# Designing a nanobody against a bacterial DUF985 protein

The target is a bacterial DUF985 domain-containing protein, possibly just one domain of it. The site spans strands and loops, with prolines and phenylalanines among charged side chains.

Target: MTADEVIALLGLVPHPEGGHFRETFRDPTEVAPGRAASTAIYFLLAKGERSHWHRVDAAEVWHWHGGAPLRLSVAADRATPETVTLGQNLAAGERPQAVVPAHAWQAAESLGDWTLVGCTVAPGFSFETFELAPPDFAP

Starting nanobody: EVQLVESGGGVVQPGGSLRLSCVASRITLSNFMIAWYRQTPGNQRDWLATIYGKRITRYADSVKGRFTVSRDNAKNTVYLQMNSLRPEDTALYYCRDDLEEYWGQGTLVTVSS

Predicted starting complex, target first:
Amino acid sequence: MTADEVIALLGLVPHPEGGHFRETFRDPTEVAPGRAASTAIYFLLAKGERSHWHRVDAAEVWHWHGGAPLRLSVAADRATPETVTLGQNLAAGERPQAVVPAHAWQAAESLGDWTLVGCTVAPGFSFETFELAPPDFAP
Amino acid sequence: EVQLVESGGGVVQPGGSLRLSCVASRITLSNFMIAWYRQTPGNQRDWLATIYGKRITRYADSVKGRFTVSRDNAKNTVYLQMNSLRPEDTALYYCRDDLEEYWGQGTLVTVSS
Repeated sequence: MTADEVIALLGLVPHPEGGHFRETFRDPTEVAPGRAASTAIYFLLAKGERSHWHRVDAAEVWHWHGGAPLRLSVAADRATPETVTLGQNLAAGERPQAVVPAHAWQAAESLGDWTLVGCTVAPGFSFETFELAPPDFAP
Repeated sequence: EVQLVESGGGVVQPGGSLRLSCVASRITLSNFMIAWYRQTPGNQRDWLATIYGKRITRYADSVKGRFTVSRDNAKNTVYLQMNSLRPEDTALYYCRDDLEEYWGQGTLVTVSS
């Protein structure tokens, strides 16, 4: 399947960080007024797309689902970013999930034609607390 | 019974300005993803701008620098400020909740001398 076919099949829409997403779960349980206990999305990055540096006020777990491996970069203190490769080839050092701590900068790119991941955030994701870095930002 | 209602359209001369409003009923704005589109007769609806949350915005190249999208949480309203209007901006303008795929009824903007 191509990236465009996956986007159409799953009803994904553009995300302001880059790539395409759809929220698949928003917990009706709230941990604070207006703040869901957790959320989950599908997120797709195609070749040449980048999830630009962003941060959220909650821990985020990336779950590899399909396609090519994905390079996830995390920078907690604007020090040298650390990377992990998300994928299914465990023998090559790929891991199917990784945690981004709350408030850490994160960025990502597919290492092939496309990558589909799930992203879970707890407490639940909100655009109100989502911070997208300026285009020229580098930690 | 979710509804989006556009208003603020009208007739304006080239170079003029208008502000469109999109009022949402029965929806909280905390995770809103509201987009503006326009349509001329015989054509598909063209995407113009999207606001995510309070202040994250994206614009089509055709309107970047001239149009600004914003929201007022207290009024459950998203605005499209249109400046430096041109005759080619004449269209029926819609707001849409892109995640839930709800459309408003549209408001007509005519730019003519």

All structures and binding effects here are computed, not measured. Numbering is sequential along each chain and follows no antibody scheme. Each mutant is built on and compared with the template, the best design so far. Substitutions are always in the nanobody, and their contact partners are in the target.

## CDR3 near target Phe21

The first substitution is leucine 99 to phenylalanine, where the leucine only grazes target Phe21 and Arg22. Predicted binding is essentially unchanged, so the template stays. Phe99 packs against Glu23, but gains and losses elsewhere may cancel, including the loss of a salt bridge from framework Arg71 to target Glu128.

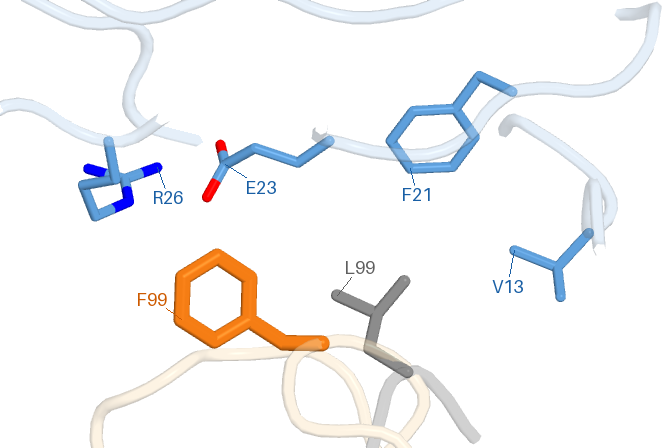
Leucine 99 to phenylalanine, with the old side chain gray, the new one orange, and target Phe21 and Glu23 blue. In every panel, a dashed line is a polar contact in that particular model; the discussion ignores those that don't recur across predictions.

## CDR2 and CDR1 around target Pro16 and Phe127

Tyrosine 52 to leucine comes with isoleucine 56 to phenylalanine. Both original residues rest on target Pro16, with Tyr52 also meeting Phe127 and Ile56 meeting Phe130. The pair is predicted to weaken binding. No reliable pose emerges, which suggests that hydrophobicity alone is insufficient here.

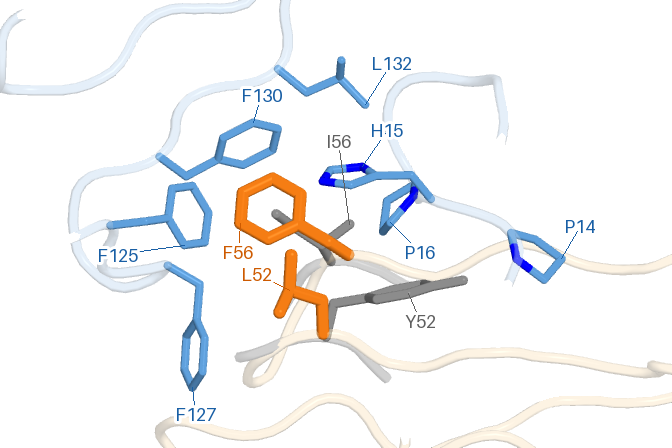
Tyrosine 52 to leucine and isoleucine 56 to phenylalanine, near target Pro16, Phe127 and Phe130.

Asparagine 31 to alanine trims a side chain that brushes target Arg26 and Phe125 through Phe127. The predicted effect is negative, and the pose is uncertain. The amide may contribute more than its light contacts suggest.

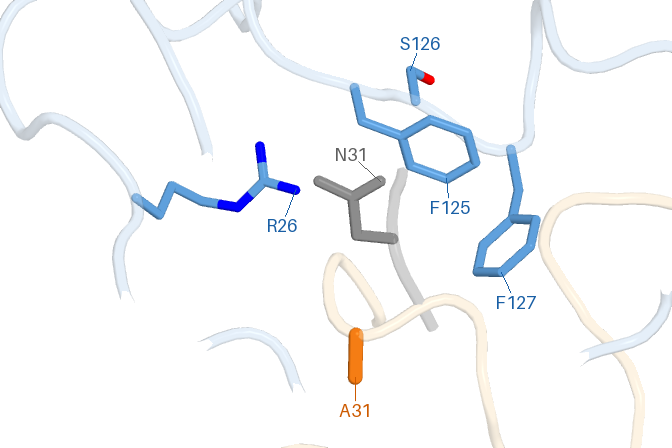
Asparagine 31 to alanine, beside target Arg26 and Phe127.

Tyrosine 52 to isoleucine, on its own, replaces the ring lying against target Pro16 and Phe127. This mutant ranks lower and cannot be placed confidently. Perhaps isoleucine's branched hydrocarbon fits that surface poorly.

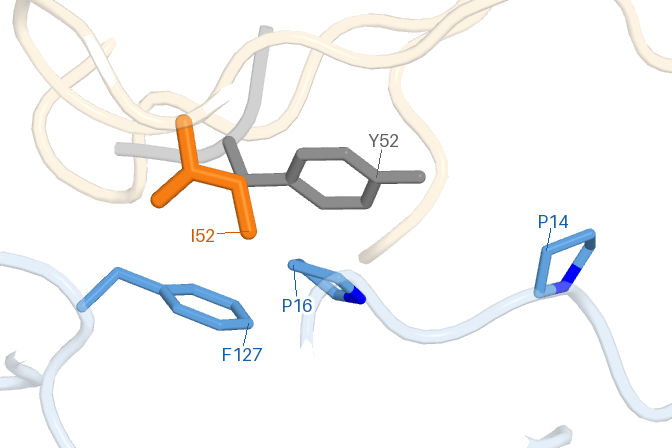
Tyrosine 52 to isoleucine, with target Pro16 and Phe127.

The next mutant combines serine 30 to aspartate, tyrosine 52 to isoleucine, lysine 54 to arginine and isoleucine 56 to phenylalanine. Besides the Pro16 packing, this alters Ser30, which skims target Ser126 and Glu128, and Lys54, which salt-bridges Glu128. The set is predicted to impair binding and gives no dependable pose. Aspartate could repel Glu128, though Ile52 is already unfavorable alone.

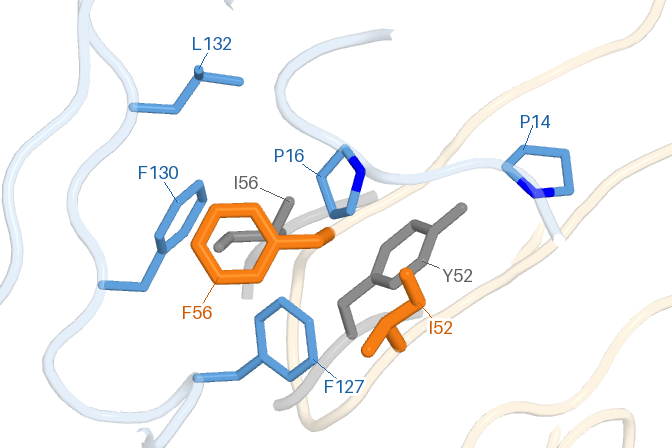
Isoleucine 56 to phenylalanine and tyrosine 52 to isoleucine, near target Pro16, Phe127 and Phe130.

Asparagine 31 to tryptophan puts a large ring where the amide lightly meets the target's Phe125 to Phe127 stretch. Predicted binding weakens, with no clear placement. Since alanine also ranks lower, polarity may matter more than size.

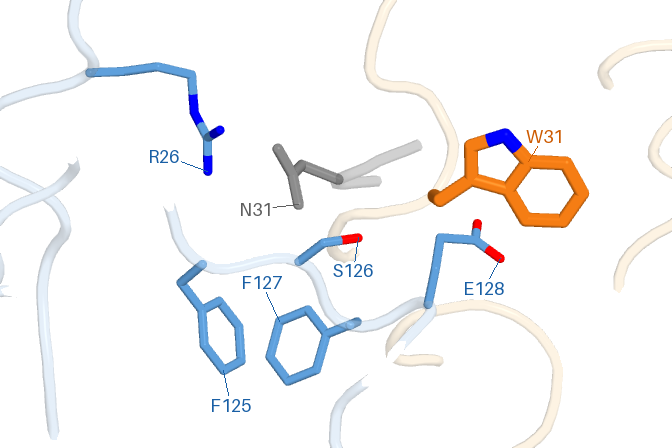
Asparagine 31 to tryptophan, beside target Phe125, Ser126 and Phe127.

Serine 30 to methionine, asparagine 31 to serine, tyrosine 52 to lysine and isoleucine 56 to valine together change CDR1's faint contacts and CDR2's packing on target Pro16. The combination ranks lower. Its pose is unresolved, but burying lysine against proline and phenylalanine would plausibly be costly.

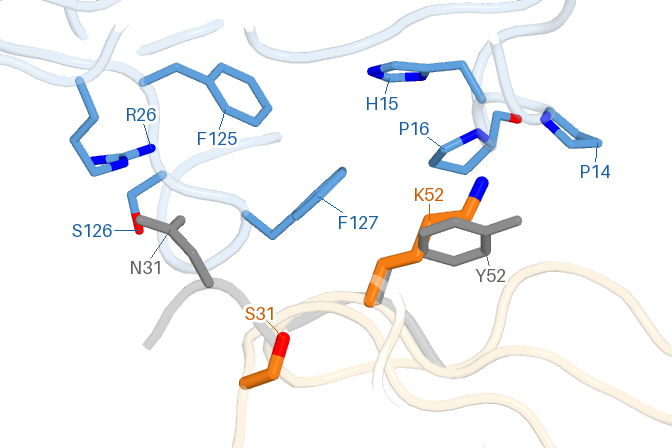
Tyrosine 52 to lysine and asparagine 31 to serine, overlaid on the template's pose near target Pro16 and Phe127.

Serine 30 to glutamine accompanies arginine 58 to tyrosine. Ser30 hardly engages the target, whereas Arg58 lies against Pro16 and hydrogen-bonds to its backbone. The predicted effect is negative, without a trustworthy pose. Tyrosine may be unable to reproduce arginine's flexible reach to the backbone.

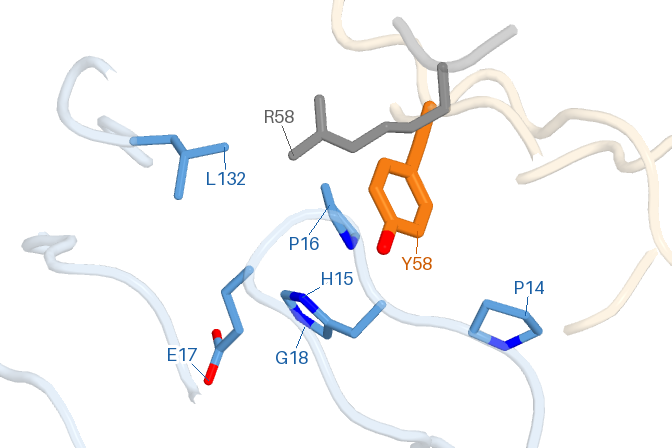
Arginine 58 to tyrosine, with target His15, Pro16 and Gly18.

Tyrosine 52 to valine and arginine 58 to valine shorten two side chains covering target Pro16. Together they are predicted to impair binding, and the placement is doubtful. Valine's side chain cannot hydrogen-bond, a possible cost, but neither substitution is isolated.

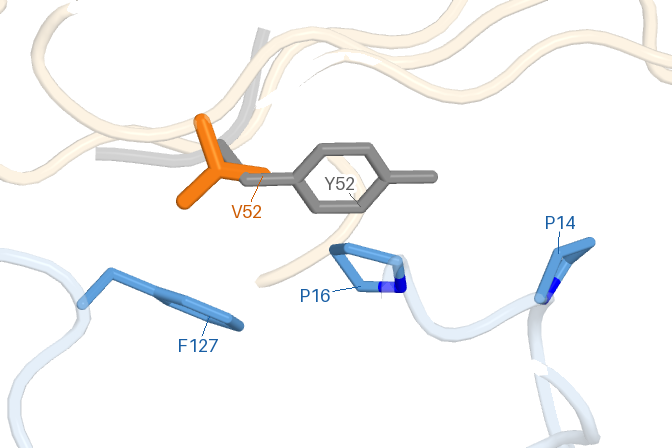
Tyrosine 52 to valine, near target Pro14, Pro16 and Phe127.

Serine 30 to arginine and asparagine 31 to glutamine lengthen two residues that just reach the target loop around Ser126. The pair is predicted to strengthen binding and becomes the template. Arg30 packs against target Arg26, while Gln31 contacts Phe127 and hydrogen-bonds to the backbones of Phe125 and Phe127. Longer polar side chains seem to close a gap, though their shares of the gain are unknown.

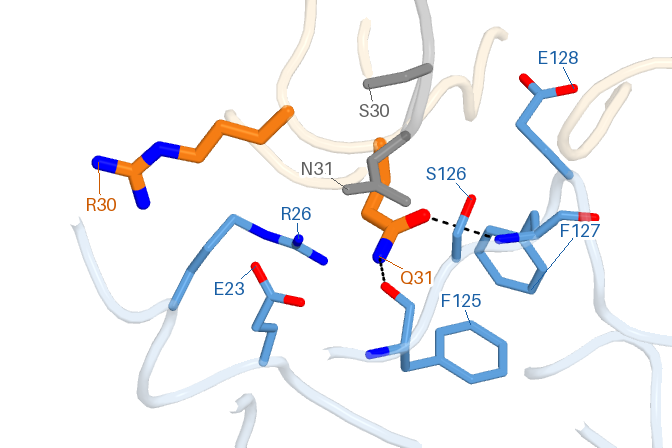
Serine 30 to arginine and asparagine 31 to glutamine, with target Arg26, Phe125 and Phe127.

## The hydrophobic center and its rim

Tyrosine 52 to lysine and isoleucine 56 to valine now join aspartate 98 to lysine and leucine 99 to methionine. The CDR2 pair covers target Pro16, Asp98 grazes Val13, and Leu99 rests on Phe21. This mutant ranks far lower, with no credible pose. Two new positive charges beside nonpolar surface may be responsible.

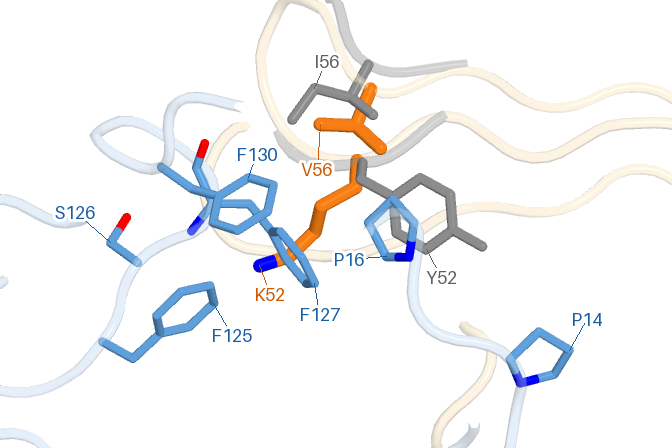
Tyrosine 52 to lysine and isoleucine 56 to valine, overlaid on the template's pose near target Pro16, Phe127 and Phe130.

Tyrosine 52 to threonine again removes the ring from target Pro16 and Phe127. The predicted effect is positive, and the substitution is kept. Thr52 retains both partners, while nanobody Met33, Ile56 and Leu99 gain contacts with target Pro16, Leu132 and Phe127 respectively. Gln31 loses its hydrogen bonds and its Phe127 packing.

A small, partly polar residue may let its neighbors settle closer. Isoleucine was tried on an earlier template, so the contrast could reflect background as well as chemistry.

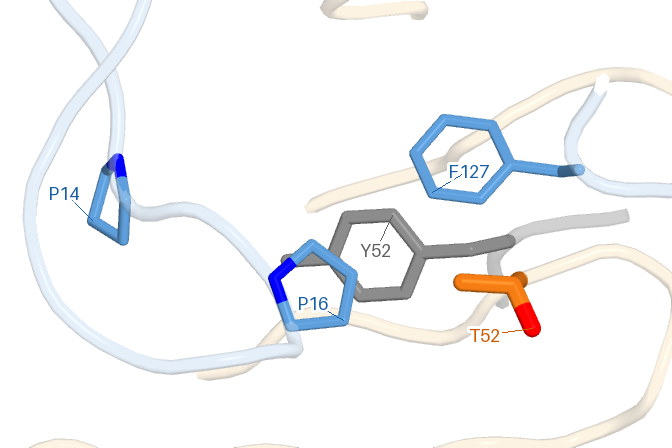
Tyrosine 52 to threonine, with target Pro16 and Phe127.

Lysine 54 to arginine keeps the charge on a residue that now packs against target Glu128 and bonds to its backbone. It is predicted to weaken binding. Arg54 makes the same contacts, so they do not explain the drop.

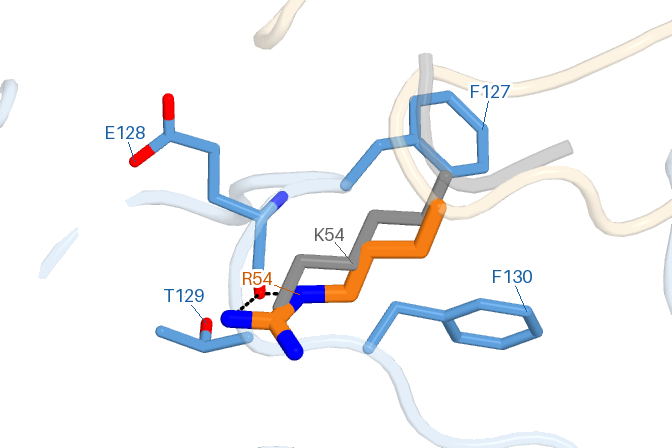
Lysine 54 to arginine, beside target Glu128.

Methionine 33 to leucine changes a residue nestled among target Pro16, Phe21 and Phe127. The mutant ranks higher and takes over as template. Leu33 keeps those partners, and nanobody Leu99 adds a contact with target Glu23. The less flexible leucine may fill this hydrophobic patch at a smaller entropic cost.

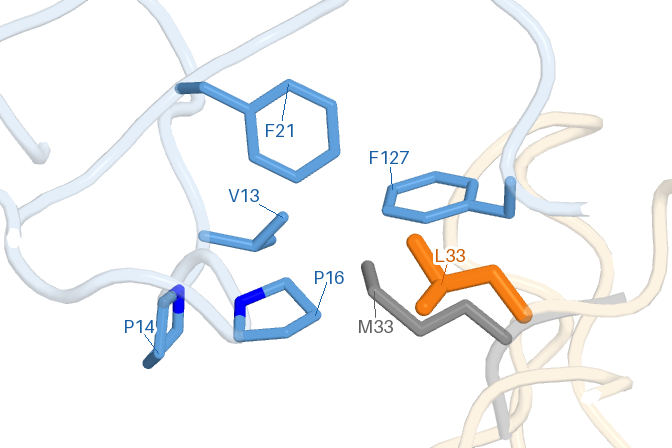
Methionine 33 to leucine, among target Pro16, Phe21 and Phe127.

## CDR1 near target Glu128, and the neighboring loops

Arginine 30 to serine restores the starting residue where arginine now packs against target Gly34 and Glu128 and bonds to the Gly34 backbone. The predicted effect is strongly negative, and the pose becomes unreliable. This isolates Arg30 as important, probably for its reach and its positive charge near Glu128.

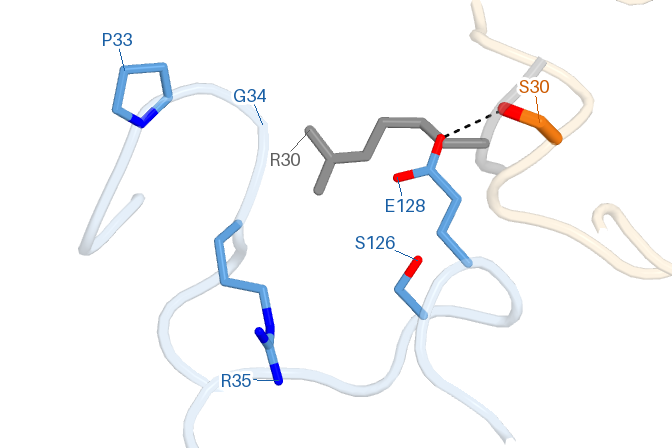
Arginine 30 to serine, with target Gly34 and Glu128.

Arginine 30 to glutamate reverses that same charge, alongside arginine 58 to threonine. In the template, Arg58 bonds to the backbones of target His15 and Gly19 and lies over Pro16 and Gly18. The pair is predicted to impair binding severely, leaving no clear pose. Glutamate may repel Glu128, and threonine is probably too short for those backbone bonds.

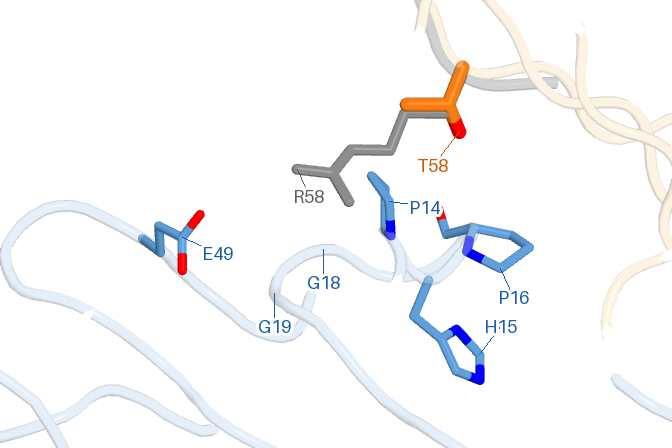
Arginine 58 to threonine, overlaid on the template's pose near target His15, Pro16 and Gly19.

Another mutant combines arginine 30 to serine, glutamine 31 to asparagine, isoleucine 56 to valine and glutamate 100 to arginine. Arg30 holds target Gly34 and Glu128, Gln31 brushes Arg26, Ile56 sits on Phe130 and Leu132, and Glu100 has no lasting partner. It ranks far lower and has no settled placement. Losing Arg30 could suffice, so little can be inferred about the rest.

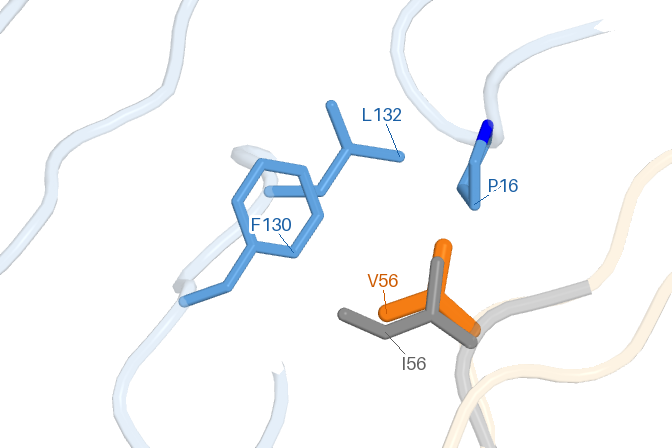
Isoleucine 56 to valine, overlaid on the template's pose near target Phe130 and Leu132.

Glutamine 31 to lysine comes with phenylalanine 32 to serine, arginine 55 to glycine and leucine 99 to isoleucine. Gln31 grazes target Arg26, Phe32 and Arg55 lack consistent contacts, and Leu99 meets Phe21, Glu23 and Phe127. The set is predicted to improve binding and is kept.

Lys31 packs against target Glu128, Ser32 skims Phe127, and Gly55 remains uninvolved. Ile99 keeps both phenylalanines but lets go of Glu23. Extra positive charge near Glu128 is a plausible reason, although no substitution can be credited individually.

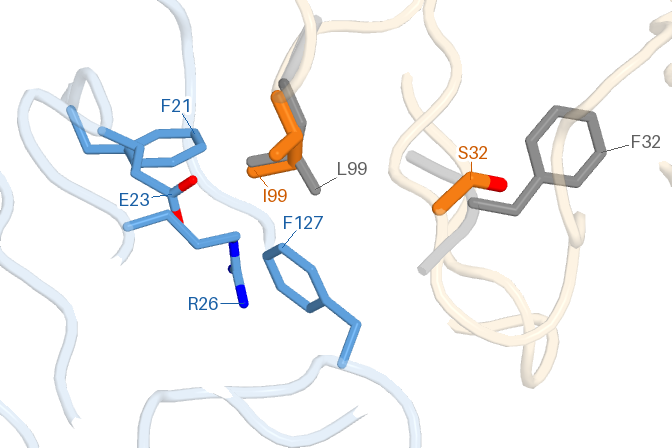
Leucine 99 to isoleucine and phenylalanine 32 to serine, with target Phe21, Glu23 and Phe127.

## The whole interface

That mutant is the best overall and ranks far above the start in predicted binding, with a confidently modelled interface.

Final nanobody: EVQLVESGGGVVQPGGSLRLSCVASRITLRKSLIAWYRQTPGNQRDWLATITGKGITRYADSVKGRFTVSRDNAKNTVYLQMNSLRPEDTALYYCRDDIEEYWGQGTLVTVSS

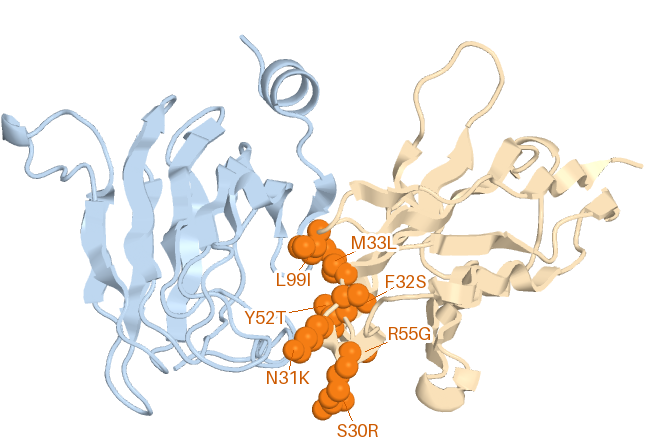
The final complex, with the target pale blue, the nanobody pale orange, and side chains that differ from the start as orange spheres.

The predictions favor compact side chains over the target's Pro16, Phe21 and Phe127 patch: leucine at 33, threonine at 52, and isoleucine or leucine at 99. Nanobody Ile56 extends the packing to target Phe130 and Leu132, while Trp47, Thr50 and Asp98 cover target Pro14, Pro16 and Val13 respectively.

At the rim, they favor long, positive side chains. Nanobody Arg30 salt-bridges target Glu128, which Lys31 and Lys54 also contact, and Arg58 reaches the target backbone at His15 and Gly19. Nanobody Glu101, never varied, supplies the opposite charge for target Arg22.

They disfavor serine at 30, alanine or tryptophan at 31, isoleucine at 52 and arginine at 54. Acidic residues at 30, lysine at 52 and replacements of Ile56 or Arg58 also look best avoided, though that evidence comes only from combined substitutions.